# Substitutions in a minibinder against a DUF2622 domain-containing protein

The target is a DUF2622 domain-containing protein from Pseudomonadota.

Target sequence: MANFTVRVELHNASSNDYENLHERMEAADFSRTITTTSGEVYHLPNAEYSYSGNKTIEYVRDLARDTAKRVKPNPAILVTKSDGTRRWSGLDED

Starting binder: LSPQHRRLRRLRSVVKRFLAEKGIKPAYVVIRAGRMVVVQMRASTTLAEAAEAKRLLRDLLVREGEGADFSIYIPRDSYEGFLEVVMELR

Predicted structure:
Amino acid sequence: MANFTVRVELHNASSNDYENLHERMEAADFSRTITTTSGEVYHLPNAEYSYSGNKTIEYVRDLARDTAKRVKPNPAILVTKSDGTRRWSGLDED
Amino acid sequence: LSPQHRRLRRLRSVVKRFLAEKGIKPAYVVIRAGRMVVVQMRASTTLAEAAEAKRLLRDLLVREGEGADFSIYIPRDSYEGFLEVVMELR
Repeated sequence: MANFTVRVELHNASSNDYENLHERMEAADFSRTITTTSGEVYHLPNAEYSYSGNKTIEYVRDLARDTAKRVKPNPAILVTKSDGTRRWSGLDED
Repeated sequence: LSPQHRRLRRLRSVVKRFLAEKGIKPAYVVIRAGRMVVVQMRASTTLAEAAEAKRLLRDLLVREGEGADFSIYIPRDSYEGFLEVVMELR
């Protein structure tokens, strides 16, 4: 089981487009939140998602791109695979 | 949890319940920077609607005995652009 951090930028997009993106990404198992081992839930920064699964980084990239393309053409996608740890500061607490 | 953190969690819950009773559906109600309760609005929310929500939340906080500074934020650096009503507790 691996964790991926995914950044998505839509071009020429409105807040309605981003709301649609968030809904579609959530349906594809990209979460706008992360949960600690103690069960605390934090919101990732804008335009960032978390994906967990036994998948290749290329699979995750392609899924994110294909999902975002349904909202706007030519989305910018960056996927980073975690080596098991992530650290944060200043995230909103759900 | 510190007493201030418990205070914030209680107020967040009160705010969530109040908005539901008023039929106002935000995207999120979250705690920011250990001192703010933030209501992030949905994309369809107009500035006038956010201002009304702010007014209602101000009345609520008075009833709850809480002092806060109120703001409406429009993120200028993000195309996500969701309005937020921010309650910074004193």

Every structure and outcome here is a computed prediction of the interface, not a laboratory measurement.

## H to K at position 5

The first design changes H to K at position 5, in the binder's first helix, where the histidine hydrogen-bonds to the target's E93. Predicted affinity stays about the same, so the starting binder remains the current lead. K5 forms a salt bridge with target E40 instead, as does binder R9. One polar partner may simply stand in for another.

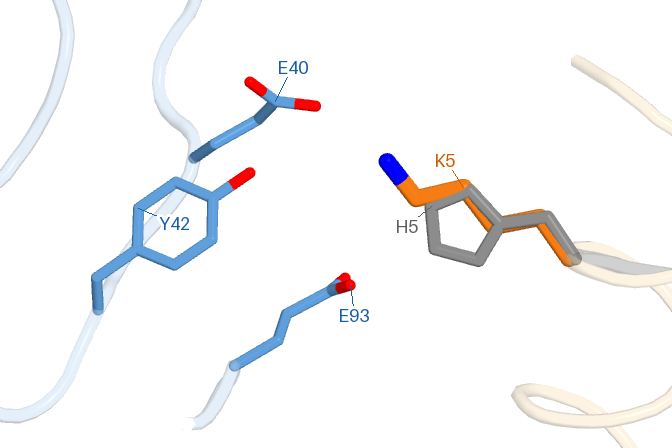
H to K at position 5 with target E40, Y42 and E93; close-ups show the old side chain gray, the new one orange and target residues blue. These views use one predicted model apiece and draw its polar contacts as dashes; the text counts only contacts that most of the models share.

## R to F at position 9, R to Q at position 12

In the same helix, R9 makes a salt bridge with target E93, while R12 rests against target D94 and hydrogen-bonds to its backbone. With both substitutions, modelled binding holds steady, and neither is kept. F9 only grazes E93, Q12 retains the backbone bond, and binder Y79 gains contacts with target R7 and N46. These two positive charges seem dispensable, unless the gains mask their loss.

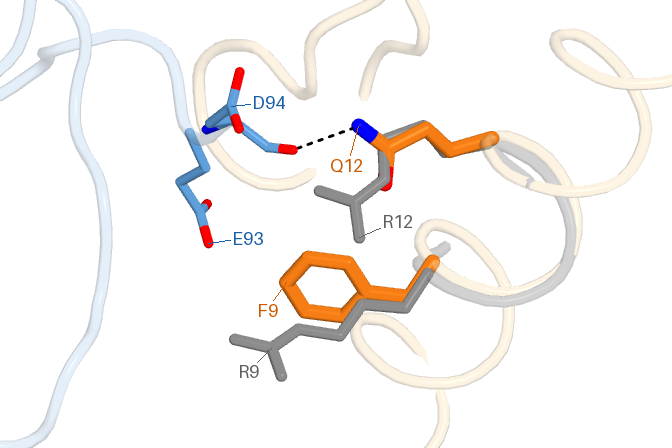
R to F at position 9 and R to Q at position 12, with target E93 and D94.

## R to K at positions 9 and 42

Binder R9 pairs with target E93, and R42, in a loop, brushes target E19. The substitutions appear neutral in the prediction and are set aside. K9 keeps the salt bridge, K42 remains marginal, and binder R12 trades its backbone bond for a salt bridge with target D94. Conserving the charges probably limits the effect.

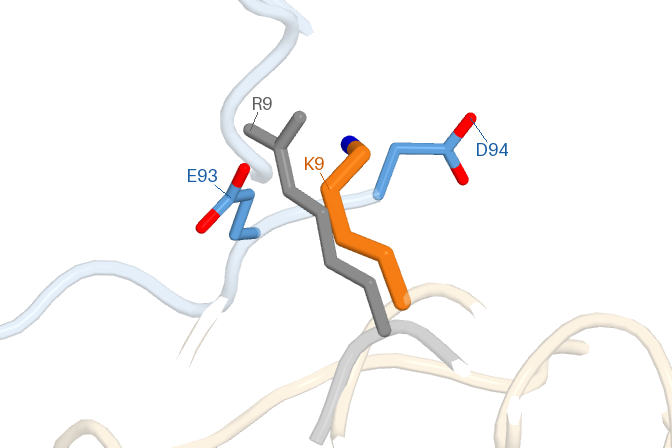
R to K at position 9, with target E93 and D94.

## V to I at position 14

V14, in the binder's first helix, has no consistent contact with the target. On testing isoleucine, computed binding is essentially level, and the current lead stands. I14 also stays clear of the target, although binder Y79 now packs against target N46.

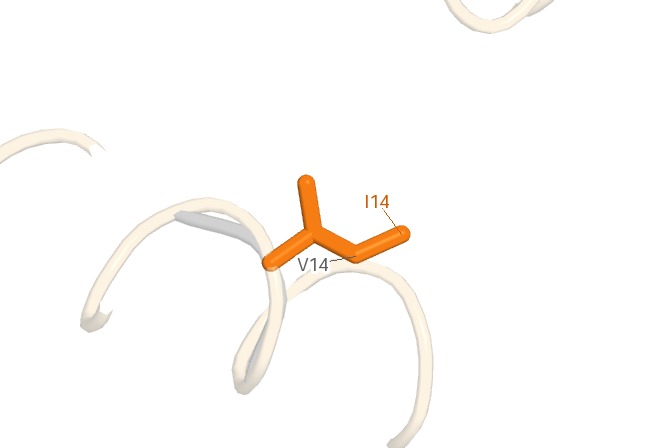
V to I at position 14, with no target residue near enough to draw.

## R to N at position 9, A to H at position 43

Alongside binder R9 and its bridge to E93, this design alters A43, a loop residue nestled against target S15, N16 and E19, with a backbone hydrogen bond to E19. Predicted affinity weakens sharply, and the pair is discarded. N9 makes no lasting contact. H43 loses N16 and the backbone bond, and binder F82 loses target S15 and E19. Since an earlier design tolerated losing the R9 bridge, crowding at position 43 is the likelier cause.

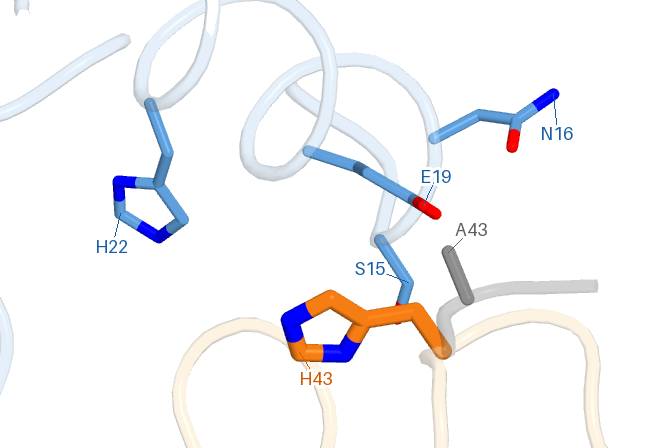
A to H at position 43, with target S15, N16, E19 and H22.

## R to K at position 12, V to I at position 14

Binder R12 packs and hydrogen-bonds at target D94, while V14 lies away from the interface. With these substitutions, modelled binding improves, and this design becomes the current lead. K12 keeps the backbone bond, and binder Y79 gains target N46. Isoleucine alone produced that same new contact without benefit, which suggests that the lysine or the combination matters. The contacts do not show why.

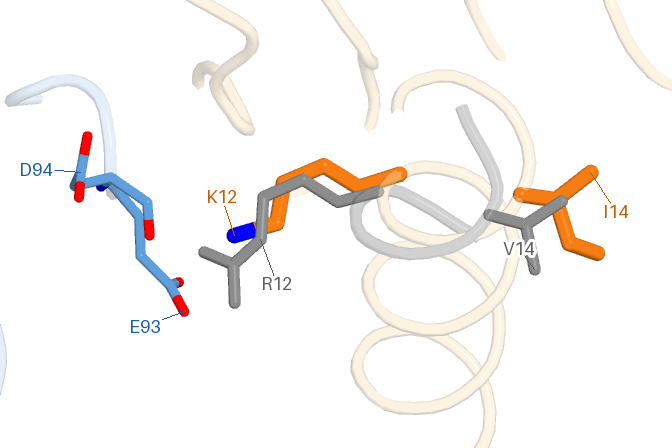
R to K at position 12 and V to I at position 14, with target E93 and D94.

## A to S at position 68

A68 sits in a binder loop with no regular target contact. Serine appears to compromise predicted binding, so alanine stays. S68 makes no contact either, yet binder Y79 loses target N46, and binder E80 loses Y18 and a hydrogen bond to H22. The added hydroxyl may subtly shift the fold that positions them.

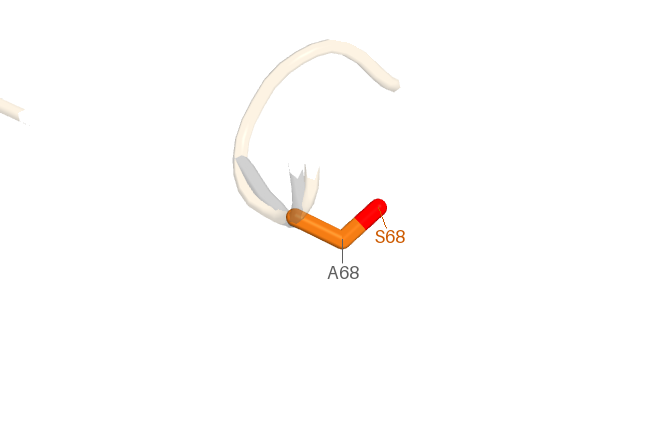
A to S at position 68, the old binder overlaid on the new pose, with no target residue near enough to draw.

## A to G at position 43, Y to W at position 79

Binder A43 lies against target S15, N16 and E19. In the current lead, loop residue Y79 hydrogen-bonds to target R7 and packs against N46 and A47. Computed binding holds steady, and neither substitution is adopted. G43 makes backbone hydrogen bonds to S15 and E19, while W79 gives up R7 and spreads over Y18, H22, N46 and A47. Position 43 seems to accept a smaller residue, and the broader ring brings no evident net gain.

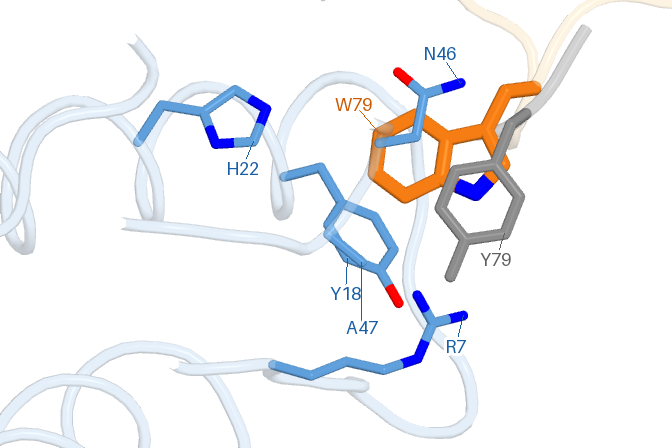
Y to W at position 79, with target R7, Y18, H22, N46 and A47.

## Q to H at position 40, S to E at position 71

Binder Q40 and S71 lie in the second and third strands, neither in steady contact with the target. Predicted affinity improves, and both substitutions enter the current lead. The new residues also stay off the target, and binder E80 and F82 even lose contacts with target A47 and H22, respectively. An effect on the binder's own sheet is possible, but the contacts explain nothing, and neither substitution can be credited alone.

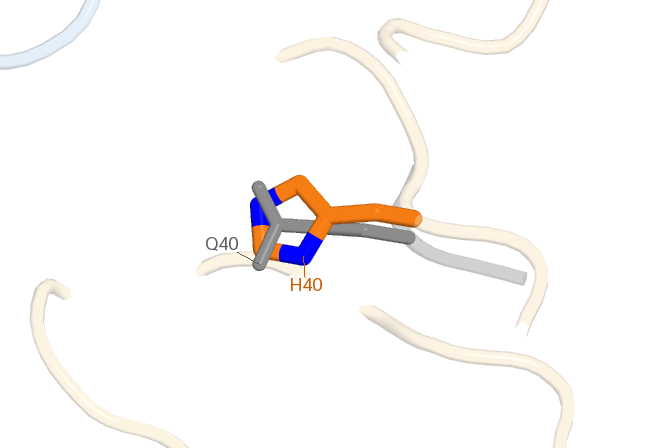
Q to H at position 40, with no target residue near enough to draw.

## P to K at position 75

P75, in the binder's third strand, does not engage the target. With lysine, modelled binding improves, giving a new current lead. K75 makes no direct contact, but nearby D77 gains a hydrogen bond to target N46. Proline restricts the backbone and lacks an amide hydrogen, so replacing it may let the strand settle more favorably.

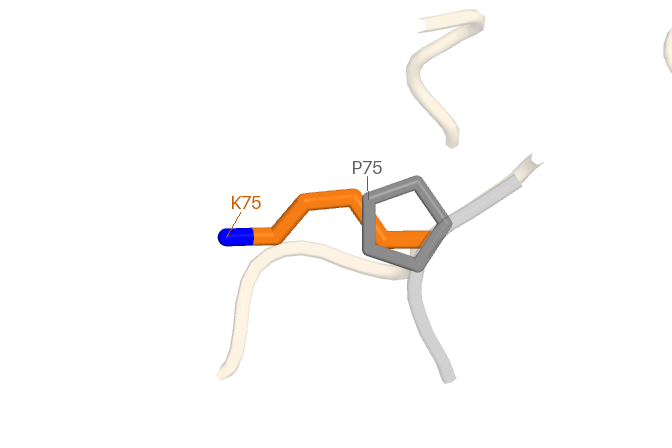
P to K at position 75, with no target residue near enough to draw.

## H to W at position 5, E to F at position 80

Binder H5 hydrogen-bonds to target E93. Loop residue E80 packs against target Y18, hydrogen-bonds to H22 and forms a salt bridge with the target's R32. The aromatic pair appears to compromise computed binding and is dropped. W5 merely leans on E93. F80 touches Y18, H22, N46 and A47 and makes a backbone bond to S15, but cannot pair with R32. Extra packing probably fails to repay the lost polar interactions, though either substitution could be responsible.

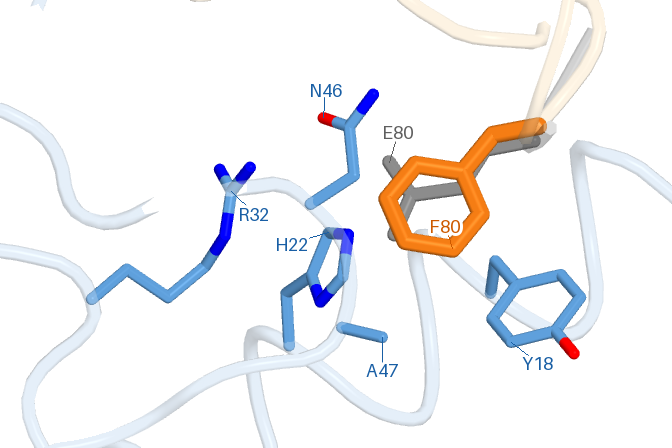
E to F at position 80, with target Y18, H22, R32, N46 and A47.

## R to Y at position 32, A to I at position 43

The binder's own R32, in its first strand, packs against target D92 and forms a salt bridge with it, while A43 fits against S15, N16 and E19. Predicted binding drops steeply, and the current lead is retained. No reliable bound arrangement emerges, so new contacts cannot be read. The lost charge pair, a branched side chain in a tight space, or both could account for this.

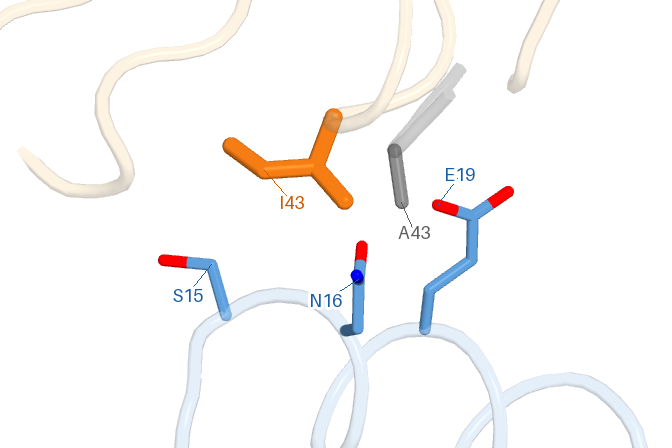
A to I at position 43, with target S15, N16 and E19.

## I to L at position 31

I31, in the binder's first strand, packs against target E93 and shares a backbone-to-backbone hydrogen bond with it. Leucine leaves predicted affinity much as it is and is not carried forward. Both interactions survive, as might be expected of a similarly sized hydrophobic residue bonding through its main chain.

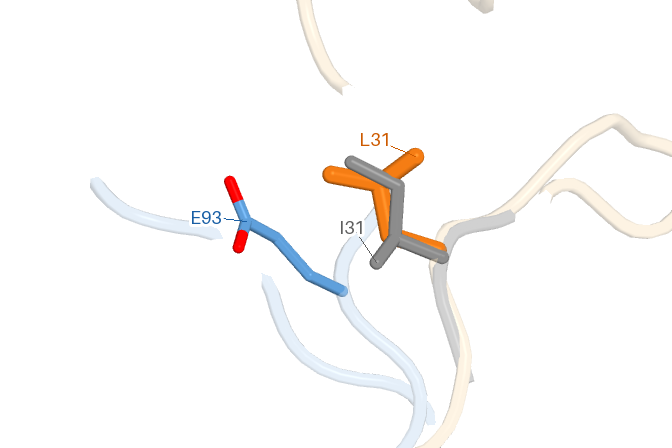
I to L at position 31, with target E93.

## F to Y at position 70, F to A at position 82

Binder F70, in the third strand, is off the interface, whereas F82, in the fourth, covers target S15, Y18, E19 and H22. With both substitutions, modelled binding holds steady, and the current lead stays. Y70 remains out of contact, A82 just reaches S15, and the bond from binder D77 to target N46 disappears. Neither that bond nor the F82 ring seems essential, although compensation by Y70 cannot be excluded.

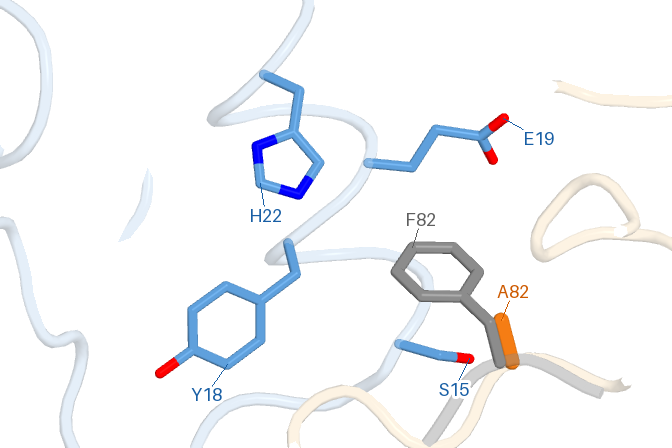
F to A at position 82, with target S15, Y18, E19 and H22.

## Y to Q at position 28, S to V at position 44

Y28, in the binder's first strand, packs against the target's H43, and loop residue S44 skims target N16. The substitutions appear to weaken computed binding and are left out. Q28 still meets H43, V44 still skims N16, and binder E80 adds contacts with target N46 and A47. The contacts do not explain the decline. Glutamine may pack less well than a ring, or valine may strain the loop.

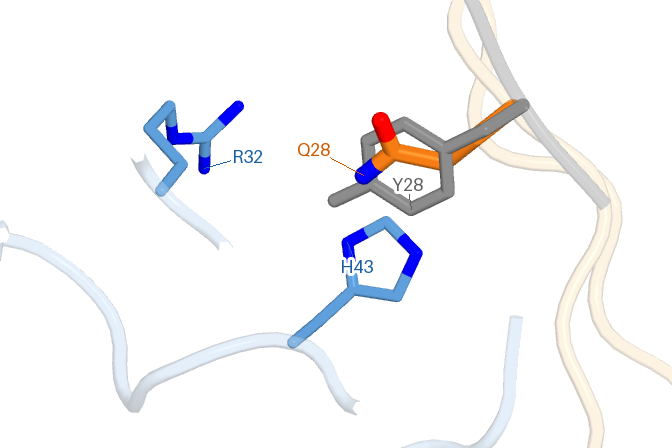
Y to Q at position 28, with target R32 and H43.

## K to H at position 12, V to S at position 30

Binder K12 holds target D94 by packing and a backbone bond, while V30, in the first strand, rests against target H43, D92 and E93. Predicted binding stays level, so the current lead is unchanged. H12 hardly reaches D94, but binder R9 takes over the backbone bond, and S30 hydrogen-bonds to D92. These replacements plausibly offset the losses.

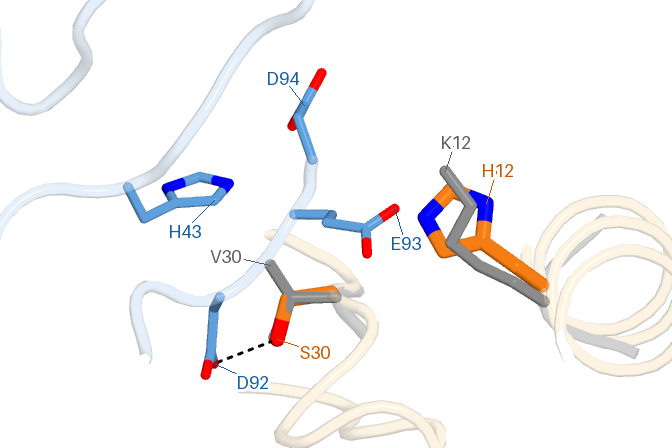
K to H at position 12 and V to S at position 30, with target H43, D92, E93 and D94.

## R to Q at position 42

In the current lead, binder R42 forms a salt bridge with target E19. Glutamine leaves predicted affinity about the same and is not kept. Q42 has only slight contact with E19, suggesting that the bridge contributes little.

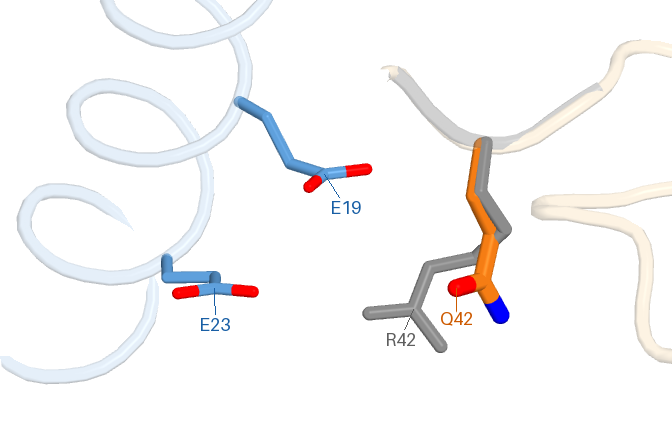
R to Q at position 42, with target E19 and E23.

## Y to Q at position 28, A to L at position 43

Binder Y28 rests on the target's H43, and binder A43 on target S15, N16 and E19. With these substitutions, modelled binding weakens drastically, and both are rejected. The prediction yields no dependable complex. Q28 appeared earlier in a design with a milder loss, so leucine is the stronger suspect, in keeping with the other bulky residues at position 43.

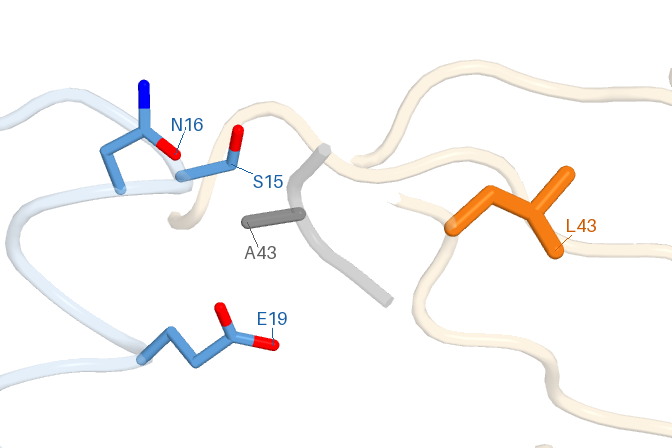
A to L at position 43, overlaid on the earlier design's pose, with target S15, N16 and E19.

## What the predictions favor

The best design carries five substitutions: R to K at position 12, V to I at 14, Q to H at 40, S to E at 71 and P to K at 75. Its predicted binding is far better than the starting binder's, and its interface is modelled with confidence.

Final binder: LSPQHRRLRRLKSIVKRFLAEKGIKPAYVVIRAGRMVVVHMRASTTLAEAAEAKRLLRDLLVREGEGADFEIYIKRDSYEGFLEVVMELR

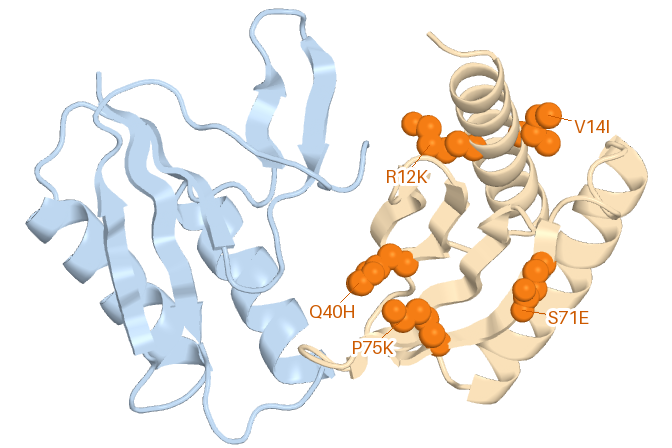
The final complex, target pale blue and binder pale orange, with side chains that differ from the start as orange spheres.

The target's acidic tail, D92 to D94, meets the binder's first helix and strand. There the predictions favor a backbone bond from position 31, with isoleucine or leucine, and support retaining R32 opposite D92, though its role was never isolated. Positions 5, 9, 12 and 30 accept several alternatives. Keeping Y28 against target H43 is the safer choice.

At the target helix bearing S15, N16 and E19, binder position 43 should stay small, as alanine or glycine. Every design with histidine, isoleucine or leucine there fares far worse, although each carries a second substitution. Nearby, the predictions favor keeping acidic E80 opposite target R32 and accept either aromatic tried at position 79, while R42 and F82 appear replaceable. Adding aromatic bulk brings no predicted gain.

Away from the interface, the predictions favor lysine over proline at position 75, H40 together with E71, and alanine over serine at 68. Of the five retained substitutions, only K12 touches the target, so the residues supporting the interface deserve as much attention as those within it.